A binder for the DUF2384 domain-containing protein from Pseudomonas faces a chemically mixed site. Helices present hydrophobic side chains bordered by lysine and arginine, while a neighbouring loop offers prolines, serines and exposed backbone. The binder must cover the oily surfaces while accommodating the polar groups between them.

Target sequence: MLPIDVDVLRSEYGDRTPTNCLIPGEPGEHSCIVLYRHIRQGINLKDLWGMLSVYDASFRKQVMNCILGVPIPINQRRPSSKSPTRLNPQQSAVAYLYAEVFEQAIAVFGNRELAVKWLVRPCRYLEGCVPLEMVCNVLGYQAVQHYLAGIRYGVYQ

Starting 73-residue minibinder: GRLFNPAEVDNLWLLIRFAAYEFPDSKYAVEHGASSDELDEAERELRRLLAIARRHMTPRVYRRVLREVRRLQ

Folding the sequences together gives this model.
């Protein structure tokens, strides 16, 4: 994983990053086992709101629809009639992938507005797919990140 | 239509709660002089989602959803 420019993210998210909104800690310092534990418990919906609150309502809705479209858990039991306050583990993993993509896209394009414009439109270099919609599948996520990494680091060659 | 299964209920409930998060800050802003356009749009969207919930959730679950939304409005 390549380092993220913290100064660009601070100008867009204050003293937090998209991944930090979901799972507190220093950027890039969480081990895989710590991330797994958070994902297994489920990302808090309020924390997801915090990550998305800097965008307009239309974009937030598109992202939420993509996250909530993730396949239903094989064995879902309701422990009681209580309202859900956390995403399920599969949705939480996808939410974290969105957070990582937002960090990379903001670093590549320089600000939130340009990152969103790229995310919501068909991309010729991704066979006409809409990057935002690809992120909810792990292979789509990998293709998006590979493309963004190519843009980001190709400038230094 | 038909009643939603538990996973569908949970997803719609999460979506409704997420939509309701628009209200505390938007209401405060309008009370202090901002335009009501964003608050009005948030109310329309929430009404749309609640109409879906009324048709597809049991009355017991729907009443709980309503109670939570009203606490945030």
């Amino acid at each position: 994983m390549l380092p993220i420019d913290v100064d660009v993210l601070r100008s867009e998210y204050g003293d937090r990053t998209p991944t930090n909104c979901l799972i507190p800690g220093e950027p890039g310092e969480h081990s895989c086992i710590v991330l797994y534990r958070h994902i297994r418990q489920g990302i808090n919906l309020k924390d997801l709101w915090g990550m998305l609150s800097v965008y307009d309502a239309s974009f937030r809705k598109q992202v939420m629809n993509c996250i909530l479209g993730v396949p239903i858990p094989i064995n879902q039991r309701r422990p009681s009639s209580k309202s859900p306050t956390r995403l399920n583990p599969q949705q939480s993993a996808v939410a974290y992938l969105y957070a990582e993509v937002f960090e990379q896209a903001i670093a590549v394009f320089g600000n939130r507005e340009l990152a969103v414009k790229w995310l919501v439109r068909p991309c010729r270099y991704l066979e006409g797919c809409v990057p935002l919609e690809m992120v909810c599948n792990v292979l789509g996520y990998q293709a998006v990140q590979h493309y963004l990494a190519g843009i980001r680091y190709g400038v230094y060659q | 239509g038909r009643l939603f299964n538990p996973a569908e209920v949970d997803n719609l409930w999460l979506l409704i709660r997420f939509a309701a998060y628009e209200f505390p800050d938007s209401k405060y802003a309008v009370e202090h002089g901002a335009s009501s356009d964003e608050l009005d749009e948030a109310e329309r969207e929430l009404r749309r989602l609640l109409a879906i919930a009324r048709r597809h959730m049991t009355p017991r679950v729907y009443r709980r959803v309503l109670r939570e939304v009203r606490r945030l409005q």

All structures and binding effects here are computed, not measured.

Problem: What is the binding consequence of the binder substitution E22I?

Solution: Greatly reduced binding is predicted. Binder Glu22, in helix 1, lies against target Trp49 and forms a salt bridge with Arg60. Isoleucine cannot pair with that charge, and the binder adopts a different pose, with Ile22 against target Cys32, Leu35 and Tyr36. The acid probably helps set the orientation. The starting design remains the running best.

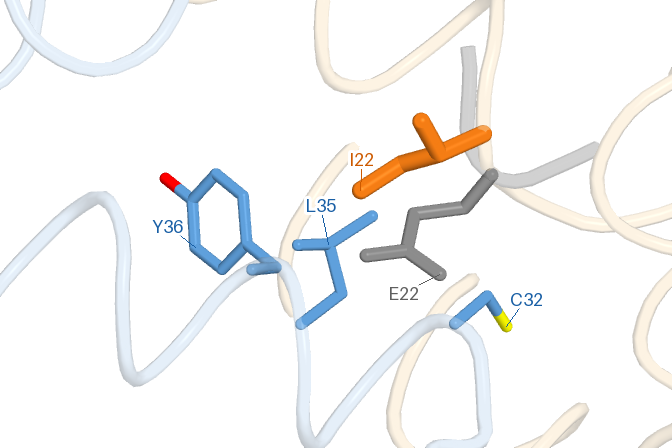
E22I near target Cys32, Leu35 and Tyr36, with the old binder overlaid on the candidate's pose, the old side chain gray, the new one orange and target residues blue. Here and below, any dashes link polar atoms that lie close in one sampled model; the text counts only contacts that most of the models share.

Problem: How do D10R, E22D and R64N together affect the favourability of binding?

Solution: It is predicted to rise, and this candidate becomes the running best. Binder position 10 trades a salt bridge with target Arg78 for a hydrogen bond to the Arg86 backbone, still touching Pro84. Binder Asp22 keeps the Arg60 salt bridge and hydrogen-bonds to Trp49, while Asn64 preserves the bond to the target's Ser81 backbone. Binder Trp13 gains a hydrogen bond to target Ser83 as Glu68 loses its own. No single substitution can take the credit.

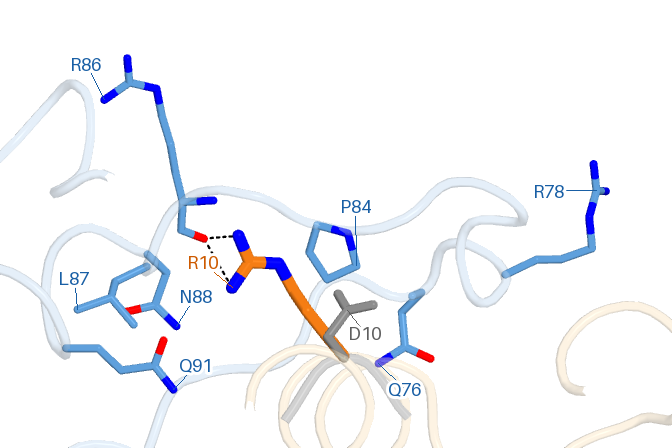
D10R near target Arg78, Pro84 and Arg86.

Problem: Does the binder attach better after R10W, Y21M and E41Y?

Solution: No, it is predicted to attach less well. Binder Trp10 rests on target Arg78 and Pro84 but lacks arginine's bond to Arg86. Binder Met21 keeps tyrosine's neighbours, and Tyr41 newly reaches target Ala57 and Ser58, while binder Asn64 loses its backbone partner. The added packing may not repay the lost hydrogen bonds.

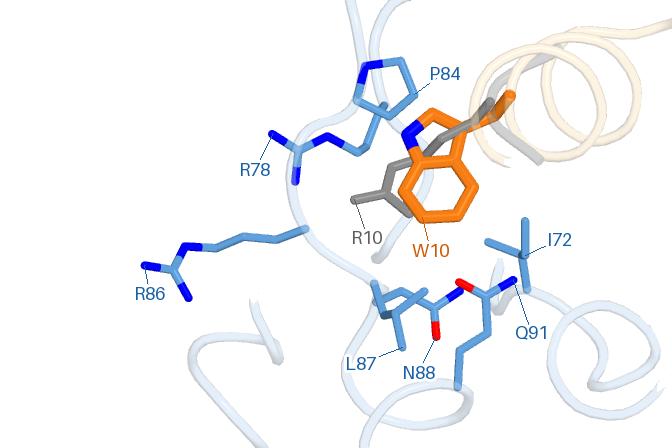
R10W near target Arg78, Pro84 and Arg86.

Problem: What do N11K, Y21M and E45L mean for binding?

Solution: Predicted binding falls sharply, and no reliable pose emerges. In the running best, binder Asn11 hydrogen-bonds to target Gln91 and the Leu68 backbone, Tyr21 covers target Leu45, Lys46 and Trp49, and Glu45 pairs with target Lys61. Adding a positive charge and removing a negative one plausibly suits this basic site poorly.

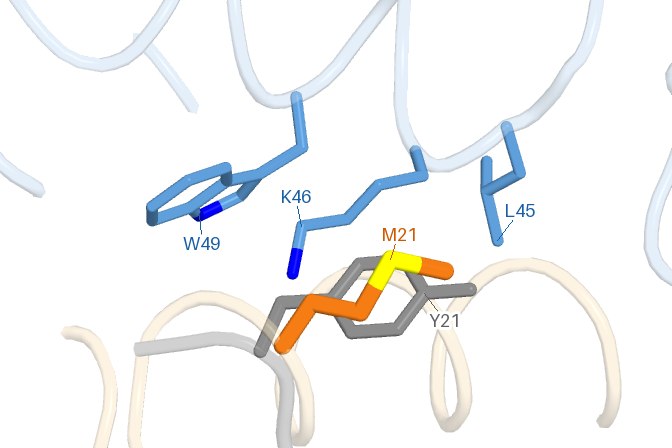
Y21M overlaid on the earlier pose, near target Leu45, Lys46 and Trp49.

Problem: How does V61I affect the favourability of binding?

Solution: It goes up in the prediction, and V61I joins the running best. Binder Val61, in helix 3, only grazes target Ser80, whereas isoleucine, one carbon larger, settles against Pro79. Better nonpolar contact with the proline ring is a likely reason. Binder Glu68 also regains its hydrogen bond to target Ser83.

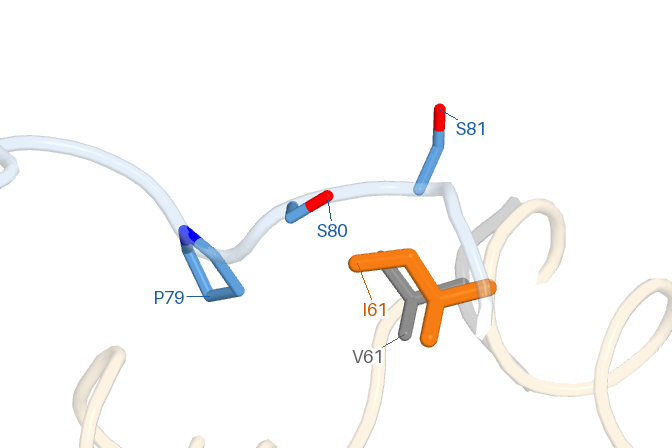
V61I near target Pro79, Ser80 and Ser81.

Problem: Does L15N make the binder attach better?

Solution: No, it is predicted to attach far less well. Binder Leu15, in helix 1, nestles against target Met64 and Leu68; with asparagine, the binder cannot be placed with confidence. An amide in this oily patch would probably give up water without finding replacement hydrogen bonds.

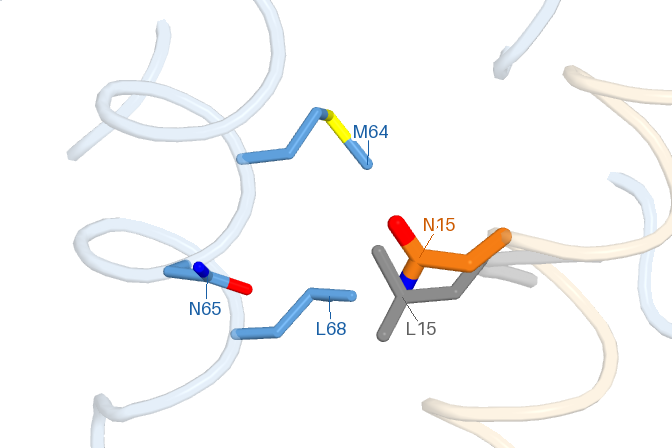
L15N overlaid on the earlier pose, near target Met64, Asn65 and Leu68.

Problem: What is the binding consequence of P6A, N11Y and E68D?

Solution: Much weaker binding is predicted. Binder Pro6 fits against target Ile74, Gln76, Arg78 and Pro79, which alanine merely brushes. Binder Tyr11 exchanges asparagine's hydrogen bonds for one to the target's Gly69 backbone, and reaches Val70 and Pro71. Binder Asp68 still bonds to target Ser83, but Trp13 no longer does. Both the smaller residue at 6 and the bulkier one at 11 may disturb the fit.

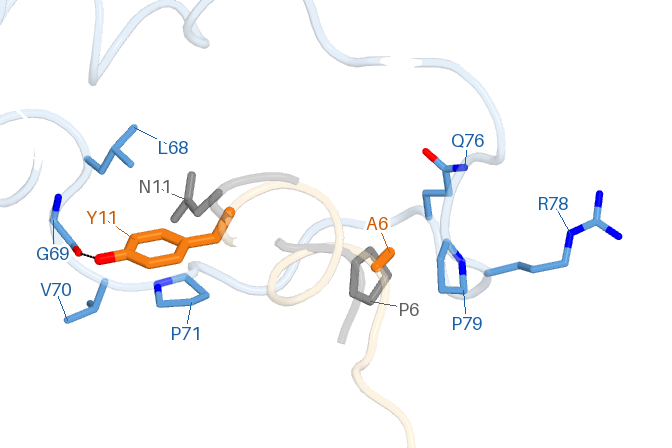
P6A and N11Y near target Leu68, Gly69, Pro71, Arg78 and Pro79.

Problem: How does the favourability of binding respond to N5T?

Solution: It is predicted to stay about level, so the running best keeps Asn5. This binder loop residue touches target Ile74, whereas threonine only skims Pro79. That particular Ile74 contact therefore seems dispensable.

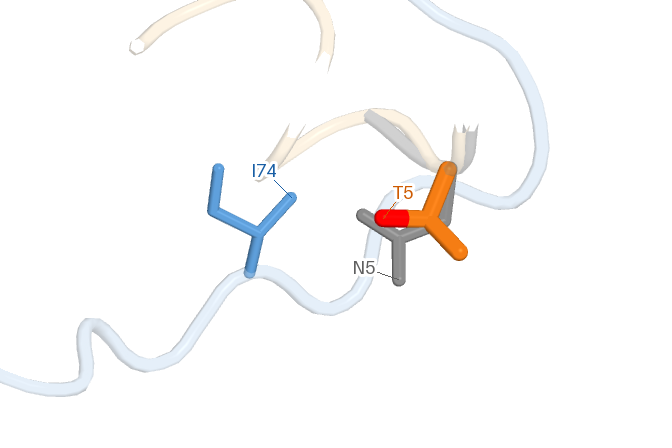
N5T near target Ile74.

Problem: Is attachment any better after N5I?

Solution: No, predicted attachment is far poorer, with no dependable pose. Losing binder Asn5's contact with target Ile74 is an unlikely explanation, since threonine loses it harmlessly. Asparagine and threonine can both cap the start of a helix through a side-chain hydrogen bond, and isoleucine cannot, so the cause may lie in the binder's own structure.

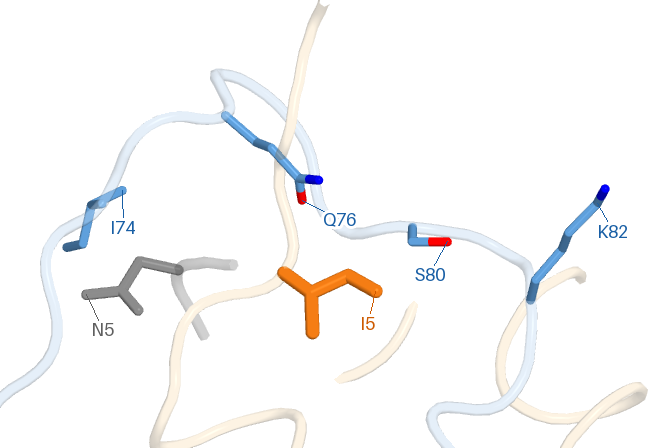
N5I overlaid on the earlier pose, near target Ile74, Gln76, Ser80 and Lys82.

Problem: What does D25A do to binding?

Solution: Predicted binding is essentially unaltered, and the substitution is not kept. Binder Asp25, in helix 1, leans on target Trp49, while alanine has no lasting partner. The contact appears peripheral, perhaps because binder Phe18, Tyr21 and Asp22 already engage that ring.

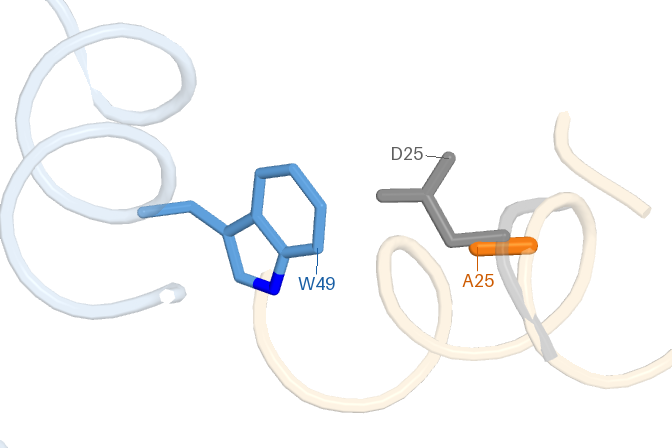
D25A near target Trp49.

Problem: How do N5T, N11Y and E68D affect the favourability of binding?

Solution: It is predicted to go down. Binder Thr5 leaves target Ile74, and Tyr11 again bonds to target Gly69 instead of Leu68 and Gln91. Binder Asp68 holds target Ser83, but Trp13 loses its bond there and Ala7 parts from target Ile72. Since N5T alone is tolerated, suspicion falls on the other two substitutions, whose effects cannot be separated.

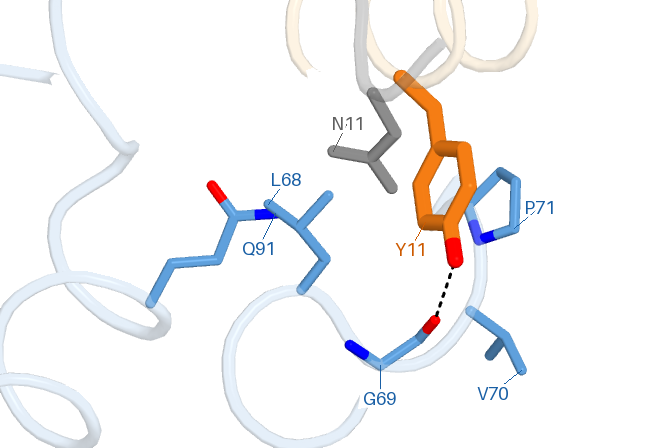
N11Y near target Leu68, Gly69, Val70, Pro71 and Gln91.

Problem: Does the binder attach better with P6A, N11Y and L14I?

Solution: No, it is predicted to attach much less well, and its placement is uncertain. In the running best, binder Leu14 touches target Leu45, Leu68 and Pro84, linking the helices and the loop. Isoleucine branches closer to the backbone and might fit there poorly, but the loop contacts of binder Pro6 and the hydrogen bonds of Asn11 are also at stake.

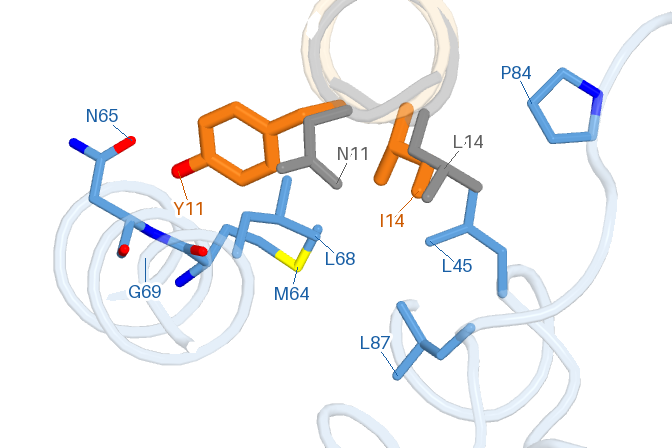
L14I and N11Y overlaid on the earlier pose, near target Leu45, Leu68 and Pro84.

Problem: What is the binding consequence of E68G?

Solution: Reduced binding is predicted. Binder Glu68, in helix 3, hydrogen-bonds to target Ser83. Glycine makes no stable contact, and binder Trp13 also loses its bond to that serine. The combined loss may explain the result, though glycine could also loosen the helix.

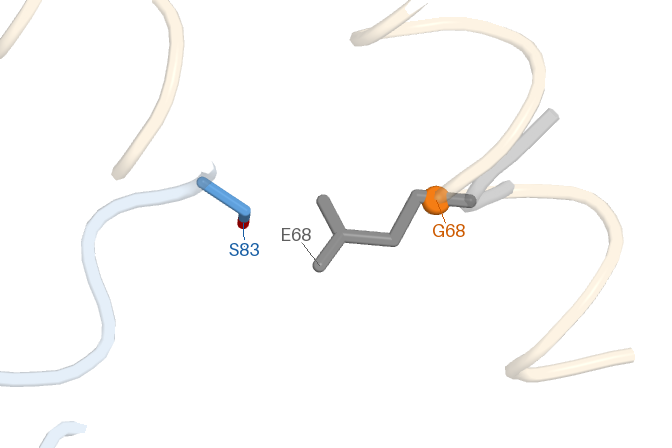
E68G near target Ser83.

Problem: How does A7V change the favourability of binding?

Solution: Hardly at all in the prediction, so Ala7 stays. Both side chains, early in binder helix 1, sit against target Ile72 and Ile74. There seems to be room for valine's extra bulk but no net reward for it.

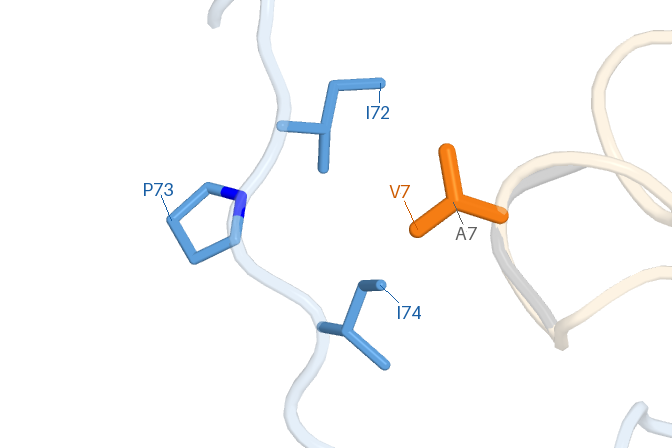
A7V near target Ile72, Pro73 and Ile74.

Problem: Is attachment better after R10D, D22E and S35P?

Solution: No, it is predicted to be far worse. Binder Asp10 recovers the salt bridge with target Arg78 and bonds to Gln76, but the Arg86 backbone bond disappears. Binder Glu22 keeps target Arg60 without hydrogen-bonding to Trp49, and binder Pro6 and Val9 lose touch with target Pro79. This is consistent with a preference for Arg10 and Asp22, although Pro35, in a binder loop with no steady hold on the target, could harm the fold.

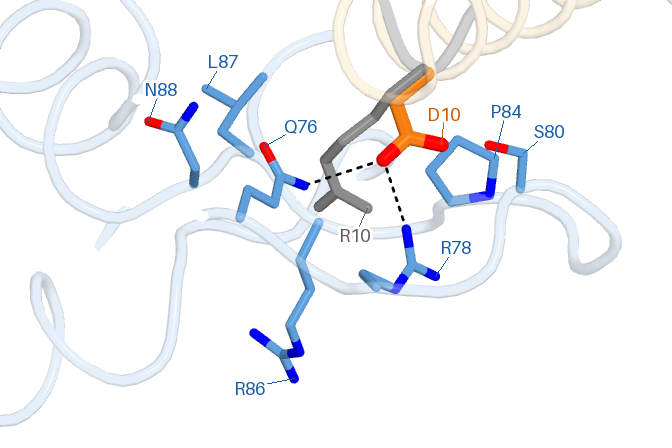
R10D near target Gln76, Arg78, Pro84 and Arg86.

Problem: What do N11M, W13D and L15R do to binding?

Solution: They greatly reduce predicted binding. Binder Trp13 spreads across target Ser81 to Pro84, a stretch that aspartate fails to engage. Binder Met11 touches target Leu68 and Ile72 without asparagine's hydrogen bonds. Binder Arg15 bonds to target Asn65 but abandons Met64 and brings a charge near Leu68. Any of these could contribute.

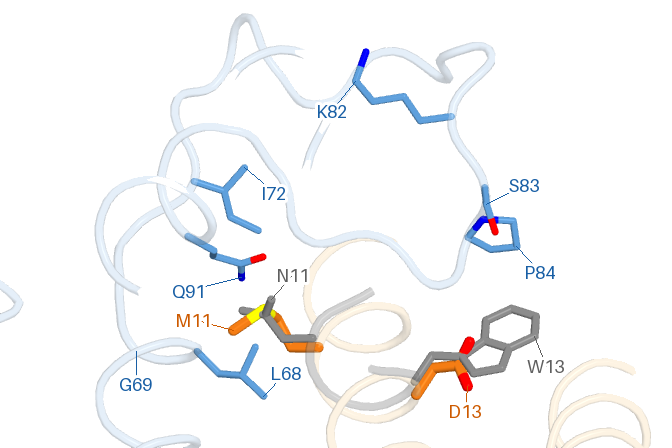
W13D and N11M near target Leu68, Ile72, Lys82, Ser83 and Pro84.

The overall best design carries D10R, E22D, V61I and R64N. It is predicted to bind far better than the start, through a confidently modelled interface.

Final sequence: GRLFNPAEVRNLWLLIRFAAYDFPDSKYAVEHGASSDELDEAERELRRLLAIARRHMTPRIYRNVLREVRRLQ

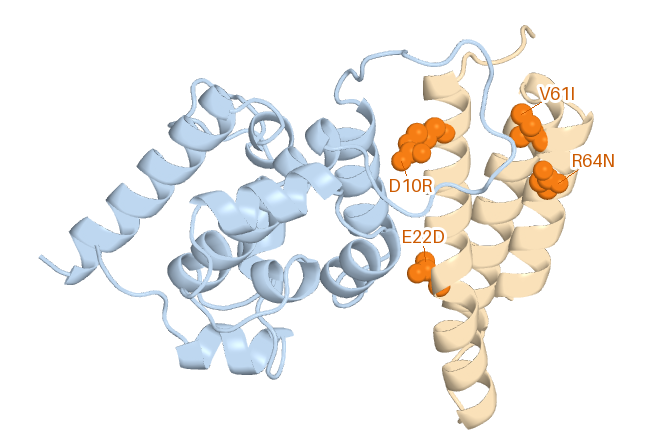
The final complex, with the target pale blue, the binder pale orange and the side chains changed by D10R, E22D, V61I and R64N as orange spheres.

The predictions favour an interface carried by binder helix 1. Leu14, Leu15, Phe18 and Tyr21 cover the target's hydrophobic helical face, while Pro6 and the broad ring of Trp13 meet its loop. Among these, only Leu15 is tested alone, and Phe18's role rests on its contacts.

Around that core, the favoured binder has an acid at 22 for target Arg60, with aspartate also bonding to Trp49. Its Arg10 and Asn11 bond to target backbone, though the evidence for both comes from combined substitutions. Helix 3 supports the target loop with Ile61 against Pro79, Asn64 at Ser81 and Glu68 at Ser83. Binder position 5 suits a small polar residue, while 7 tolerates valine and 25 alanine.

The predictions argue against isoleucine at 5 or 22, a polar residue at 15 and glycine at 68. Less certainly, they discourage larger side chains at 11 and the loss of Pro6 or Trp13.